The target is a uracil-DNA glycosylase-like domain-containing protein from Mycobacteriales.

Target sequence: MTVYNKLAYQRGELLSKQHAPRNVEARLARRFNGEVGRLNKWVEEVRAETNESIPYLDSDAASKGVRILMLFQDPSGAAEGDSGFISKHNNDPTARNYYEATEAAGVPYDITLNWNVVPWWSTNNPLFPGRTVNKEAPRAAPYLVDFIRLLSEPPRVLVLSGDKAQKAWDRIAWKIDAEVIRDTVILRCPHPSPLSYNAANGGDGRKNYLHIIETFREAARIAG

Starting minibinder: RRRGGGEDDEDEIDRAEAGLDALWSRLLDRAFALIEVDGVDPDVAFDANFREYDAAVEENFAL

The two are predicted to dock like this:
Amino acid sequence: MTVYNKLAYQRGELLSKQHAPRNVEARLARRFNGEVGRLNKWVEEVRAETNESIPYLDSDAASKGVRILMLFQDPSGAAEGDSGFISKHNNDPTARNYYEATEAAGVPYDITLNWNVVPWWSTNNPLFPGRTVNKEAPRAAPYLVDFIRLLSEPPRVLVLSGDKAQKAWDRIAWKIDAEVIRDTVILRCPHPSPLSYNAANGGDGRKNYLHIIETFREAARIAG
Amino acid sequence: RRRGGGEDDEDEIDRAEAGLDALWSRLLDRAFALIEVDGVDPDVAFDANFREYDAAVEENFAL
């Protein structure tokens, strides 16, 4: 029953330059470690090629490998400007909802990696007021394909969170070698943003966060 | 009352989300100031500040 990322705060995990700068410093020092670190070298290549501000993958995610890949639409302003990471520990309402849903569903963070179909903050970015995820998705598409190919092994589960992430995935899915993702179970659920999370537009009258939790629980079951 | 579908509806939803994000930031800053400057118990500070946020979220679904 929290209205902020209370779990991250209470557990000392809050990832905010403004409110927990030492946590950000520690994650930054680890940004090139392990499998995530290899992918963060690639993030730096994408930054150089696109001239976009792209947050890192969370250096504390997927420490035991990527069994669950969570794809959202684009980074929040907090991910871009406050933490520098795509993380459930970010101090924004979407990250709060995501963290709470993963706790309710029993999704382990040490086998889960979070990413976006558009790697750069597009929704409500004040520097680019006409920018939208749907308009940016075609330019981001080659990078999404490259990202999937760069994983050292296919995830057991891919969760497509929200309509915009699903649309962007469906645009590029035919380009990915079927052998690469043949055994990956693909799940689809609503986005955890405040208005999506609290809406009841799934066709059965239930709040979307119940569908998110159910989908996350199935992902955890499959990933083992 | 909100209506689904179309690009104009997505812009309206995005603007509502931006307003909620701005409110979130103000309330969070206020809660941390209460904790760090005034020594208020974190649970009290967060609860007092985020009831307003929850109400603002719910207003988006009101008739």

All structures and binding outcomes here are predictions from a modelled interface, not measurements.

## Variant 1: L28R

With L28R, computed binding falls far below that of the starting design, the first reference. Leu28, in binder helix 1, rests against target Asn91, whereas the arginine variant cannot be placed reliably. A long, charged side chain probably does not fit here.

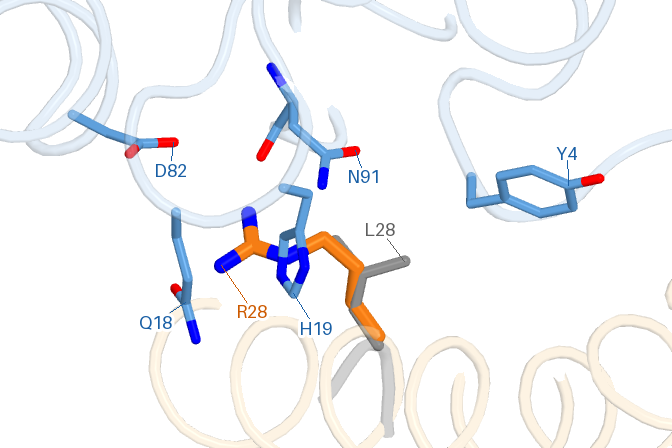
L28R laid onto the reference pose, with the old side chain gray, the new one orange, and target residues including His19 and Asn91 blue. Here and below, any dashes link polar atoms that lie close in one sampled model; the discussion ignores those that don't recur across predictions.

## Variant 2: W24V

W24V ranks far lower than the reference. Trp24, in helix 1, touches target Val3, Tyr4, Asn91, Asp92 and Pro93 and hydrogen-bonds to the Asn91 backbone. Valine has neither the broad ring nor its NH donor, which may explain why no dependable binding mode emerges.

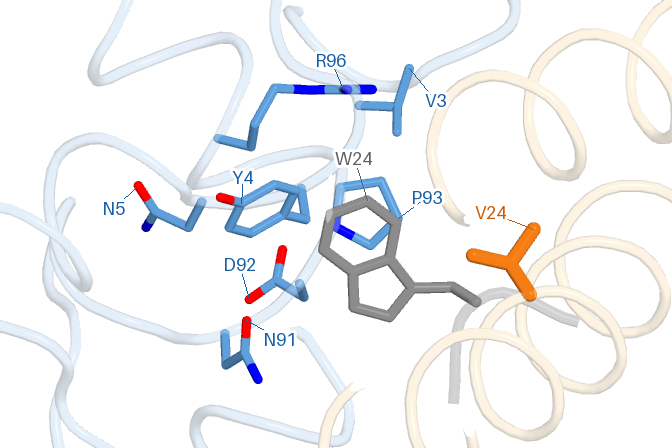
W24V overlaid on the reference pose, near target Tyr4, Asn91 and Pro93.

## Variant 3: F32Y+I35H+Y53F

Computed binding goes down with F32Y+I35H+Y53F. In the reference, Phe32 lies against target Tyr9 and His19, binder Ile35 grazes Tyr9, and Tyr53 in helix 2 meets target Pro93. Added polarity near Tyr9 could be unfavorable, but the variant's placement is uncertain and no change is tested alone.

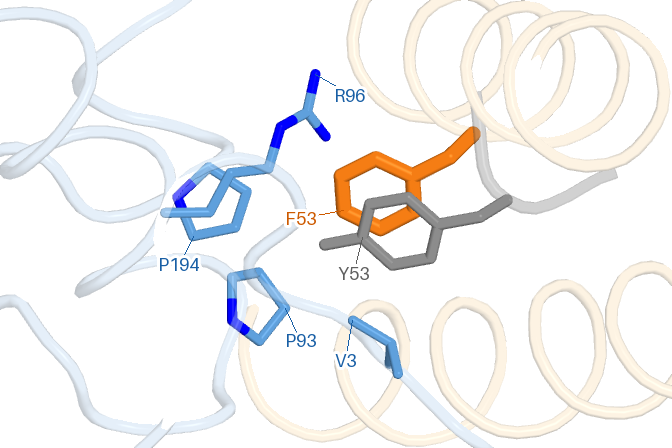
Y53F beside target Pro93, Arg96 and Pro194.

## Variant 4: F46Y

The F46Y variant ranks lower. Phe46, in helix 2, nestles against target Tyr4 and Tyr9. One added hydroxyl leaves the docking uncertain, suggesting that this aromatic patch lacks room or a partner for it.

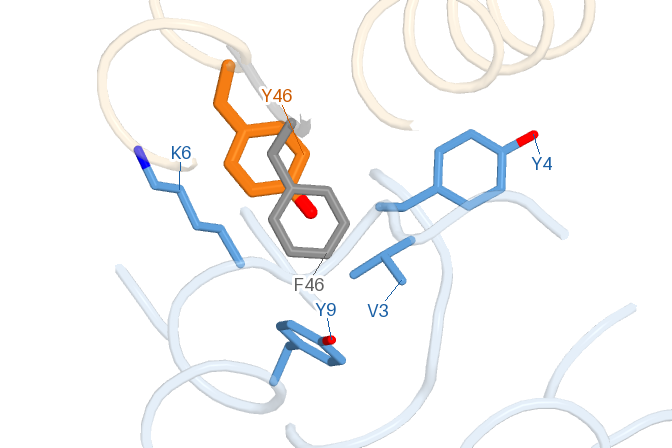
F46Y with target Tyr4, Lys6 and Tyr9.

## Variant 5: I13V+D43S+F46Y

I13V+D43S+F46Y sends computed binding sharply down, with no trustworthy pose. Binder Ile13 originally brushes target Leu195, and binder Asp43 skims target Lys6 and Gln10. The drop exceeds that of F46Y alone, so shortening one or both of these peripheral residues probably adds a cost.

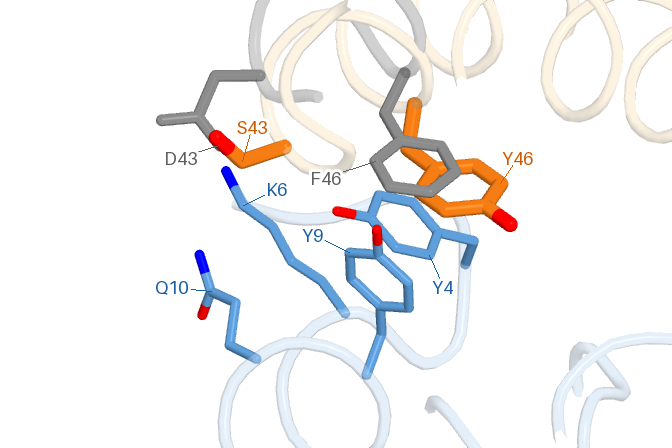
F46Y and D43S on the reference pose, near target Tyr4, Lys6, Tyr9 and Gln10.

## Variant 6: E17F

E17F ranks much lower. Glu17, in helix 1, lies against target Leu195 and hydrogen-bonds to its backbone and to target Ser193. Phenylalanine cannot accept these bonds, a likely reason the variant finds no convincing position.

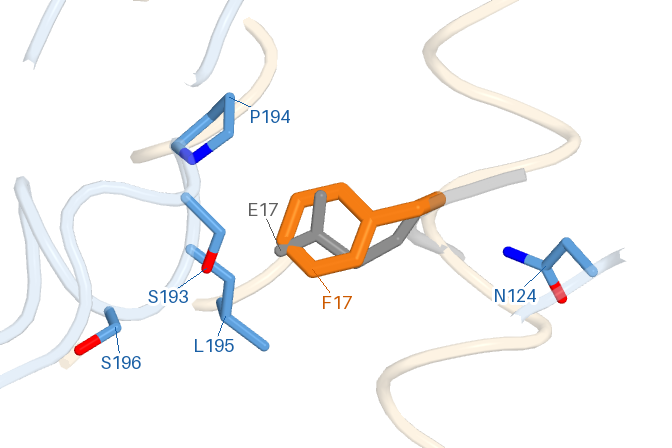
E17F beside target Ser193, Pro194 and Leu195.

## Variant 7: L20Y+D43L+N60D

Under L20Y+D43L+N60D, computed binding goes down. Binder Leu20 and Asn60 both contact target Leu195, so the changes bring bulk and charge to a nonpolar residue, while D43L removes an acid near target Lys6. Any of these could matter, and the modelled complex is too uncertain to say which.

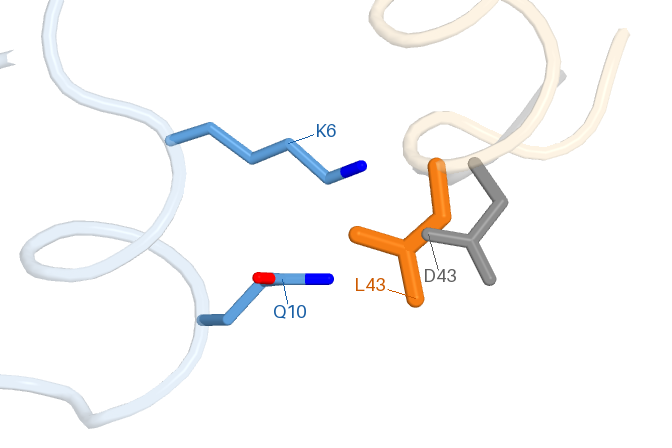
D43L with target Lys6 and Gln10.

## Variant 8: R2K+E17R+L20Q

R2K+E17R+L20Q ranks far lower and yields no reliable complex. Arg2, in a binder loop, has no lasting target contact in the reference. The likelier causes, neither isolated, are E17R, which replaces the hydrogen-bond acceptor facing target Ser193, and L20Q, which puts a polar group beside target Leu195.

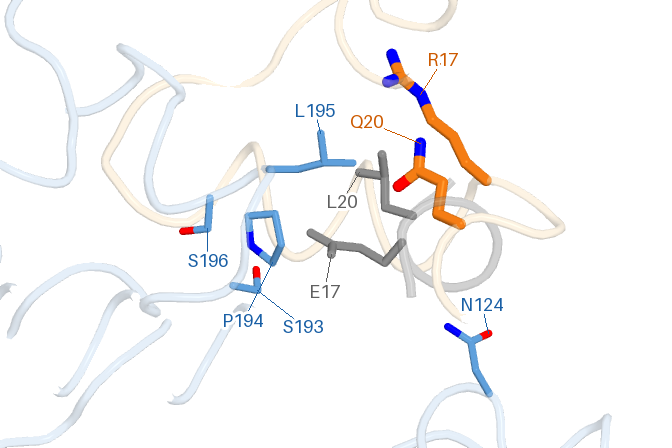
E17R and L20Q on the reference pose, near target Ser193 and Leu195.

## Variant 9: D54M

D54M lowers computed binding. Asp54, in helix 2, sits against target Val3. Methionine might seem a better partner for valine, yet the variant's docking is unresolved, and the original contact does not explain the loss.

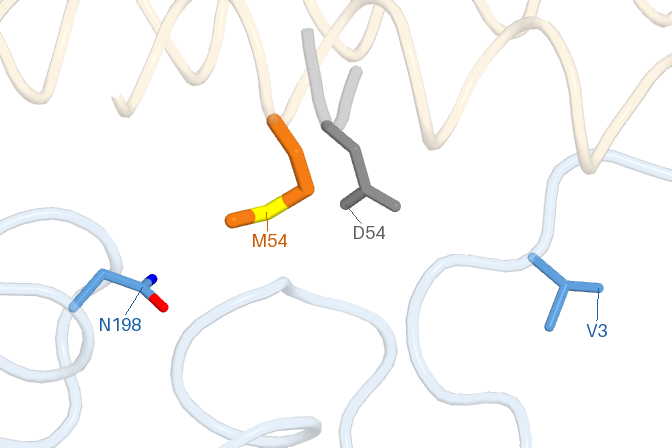
D54M with target Val3 and Asn198.

## Variant 10: N60Y

N60Y ranks about level with the reference and is not kept. Both asparagine and tyrosine at this helix 2 position lean on target Leu195, so the ring appears tolerated without adding anything useful.

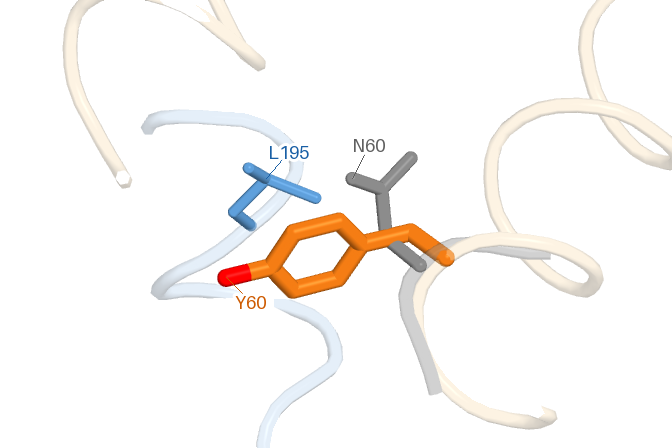
N60Y beside target Leu195.

## Variant 11: R15Q+F32R+D54V

Computed binding drops steeply with R15Q+F32R+D54V, and no clear pose remains. Binder Arg15 only grazes target Asn124 in the reference. Losing the Phe32 ring beside target Tyr9 and His19, or the Asp54 acid beside target Val3, plausibly matters more, though the effects cannot be separated.

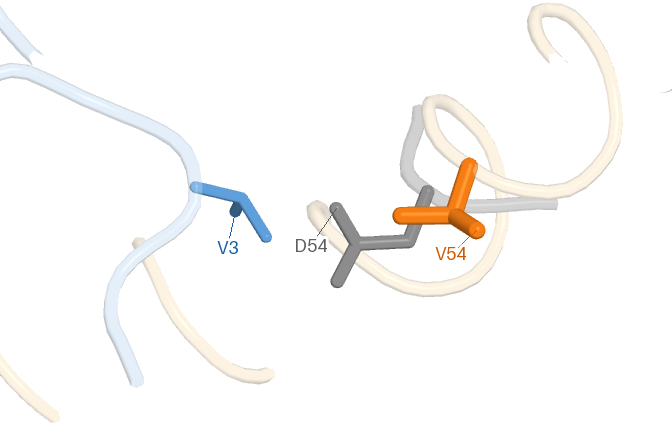
D54V overlaid on the reference pose, beside target Val3.

## Variant 12: W24F

W24F ranks lower, with its placement in doubt. Phenylalanine cannot reproduce the hydrogen bond from Trp24 to the backbone of target Asn91. The loss is milder than with valine, suggesting that an aromatic ring preserves some packing.

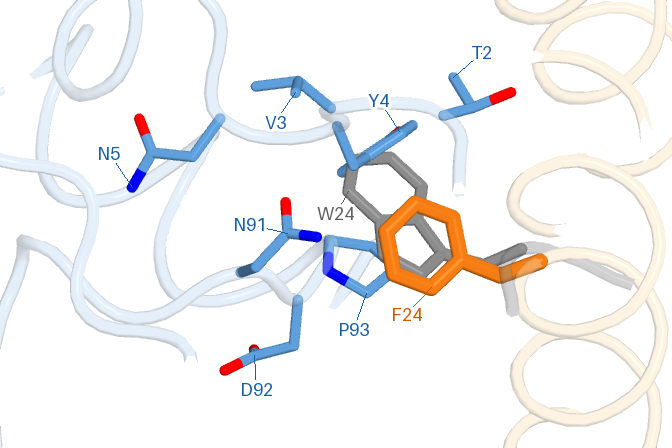
W24F among target Tyr4, Asn91, Asp92 and Pro93.

## Variant 13: L28S

With L28S, computed binding goes up greatly, and this variant becomes the reference. Where leucine merely rests against target Asn91, Ser28 hydrogen-bonds to it. Given the loss with arginine, the site seems to favor a side chain that is small as well as polar.

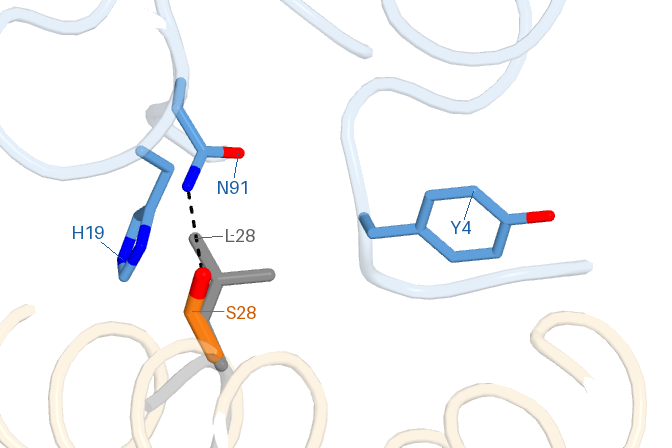
L28S with target Tyr4, His19 and Asn91.

## Variant 14: R51E

Added to the Ser28 reference, R51E leaves computed binding essentially unchanged and is not carried forward. Neither side chain at this helix 2 position keeps a target contact, which probably makes the charge reversal harmless.

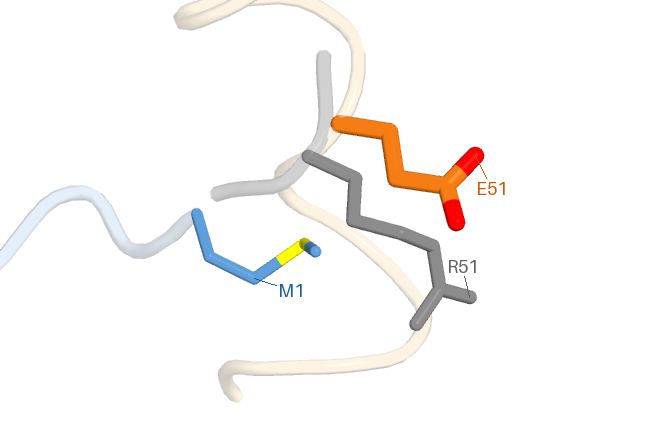
R51E with target Met1.

## Variant 15: W24H

W24H ranks far lower. In this reference, Trp24 retains its earlier contacts and also reaches target Arg96. Histidine offers a ring NH but gives no credible pose, so a donor on a smaller, more polar ring appears insufficient.

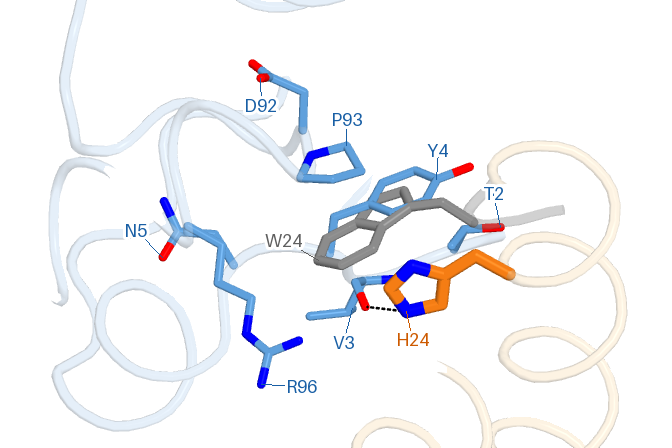
W24H among target Tyr4, Asp92, Pro93 and Arg96.

## Variant 16: D11E+N49M+F61L

D11E+N49M+F61L ranks higher, and all three changes join L28S in the reference. Binder positions 11 and 49 make no persistent target contact before or after. Leu61, in helix 2, meets target Leu195, Asn198 and Ala199 just as phenylalanine does.

Elsewhere in the binder, Trp24 gains a further hydrogen bond to target Asn91, Asp47 forms a salt bridge with target Lys6, and Phe50 reaches target Asn5. Trp24 leaves target Val3 and Tyr4, and binder Phe46 also leaves Tyr4. This rearrangement may underlie the gain, but no single change can be credited.

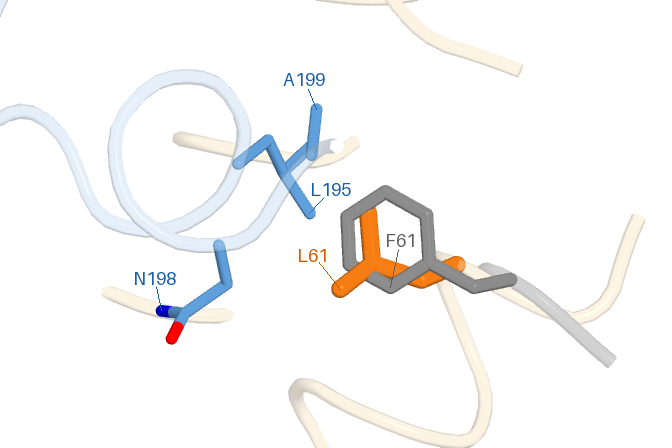
F61L beside target Leu195, Asn198 and Ala199.

## Variant 17: W24F+I35A+F46Y

W24F+I35A+F46Y takes computed binding far down. The binder shifts, and Phe24 touches only target Tyr4 in place of the tryptophan's network around Asn91. Binder Ala35 and Tyr46 make no stable contact, giving up target Tyr9 and, for position 46, Lys6.

Although binder Phe50 picks up Tyr4, Ser28 and Asp29 lose their hydrogen bonds to target Asn91 and Gln18, and Phe32 parts from target Leu14. W24F and F46Y each rank lower alone, so both probably contribute.

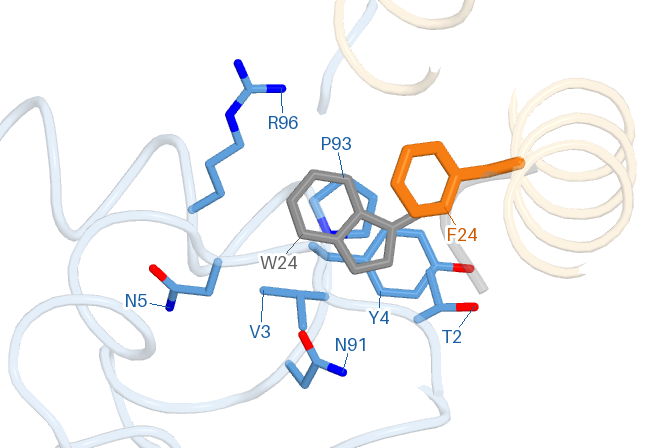
W24F with target Tyr4, Asn5, Asn91 and Arg96.

## What the predictions favor

The best design is variant 16, which carries D11E+L28S+N49M+F61L and ranks far higher than the start, with a confidently modelled interface.

Final sequence: RRRGGGEDDEEEIDRAEAGLDALWSRLSDRAFALIEVDGVDPDVAFDAMFREYDAAVEENLAL

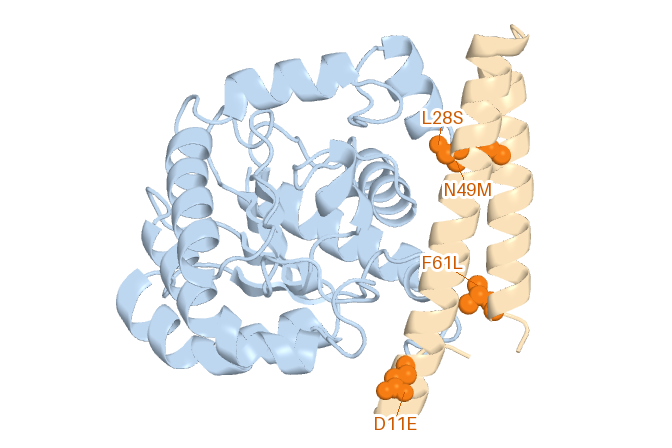
The final complex, with the target pale blue, the binder pale orange, and side chains that differ from the start as orange spheres.

On binder helix 1, the predictions favor tryptophan at 24, which combines a broad ring with hydrogen bonding to target Asn91, and a small polar serine at 28 to bond with the same residue. They also favor a hydrogen-bond acceptor, glutamate, at 17, facing target Ser193 and the Leu195 backbone. Binder Leu20 and Phe32 supply nonpolar packing, though both are tested only in combinations.

On helix 2, they favor phenylalanine at 46 against target Tyr9, and aspartate at 54, which forms a salt bridge with target Arg96 in the final model. Leucine is compatible with position 61, and positions 51 and 60 tolerate the changes tried.

For computed binding, the changes to avoid are a smaller residue at 24, a long charged one at 28, a hydroxyl on the ring at 46, and loss of the acid at 17 or 54.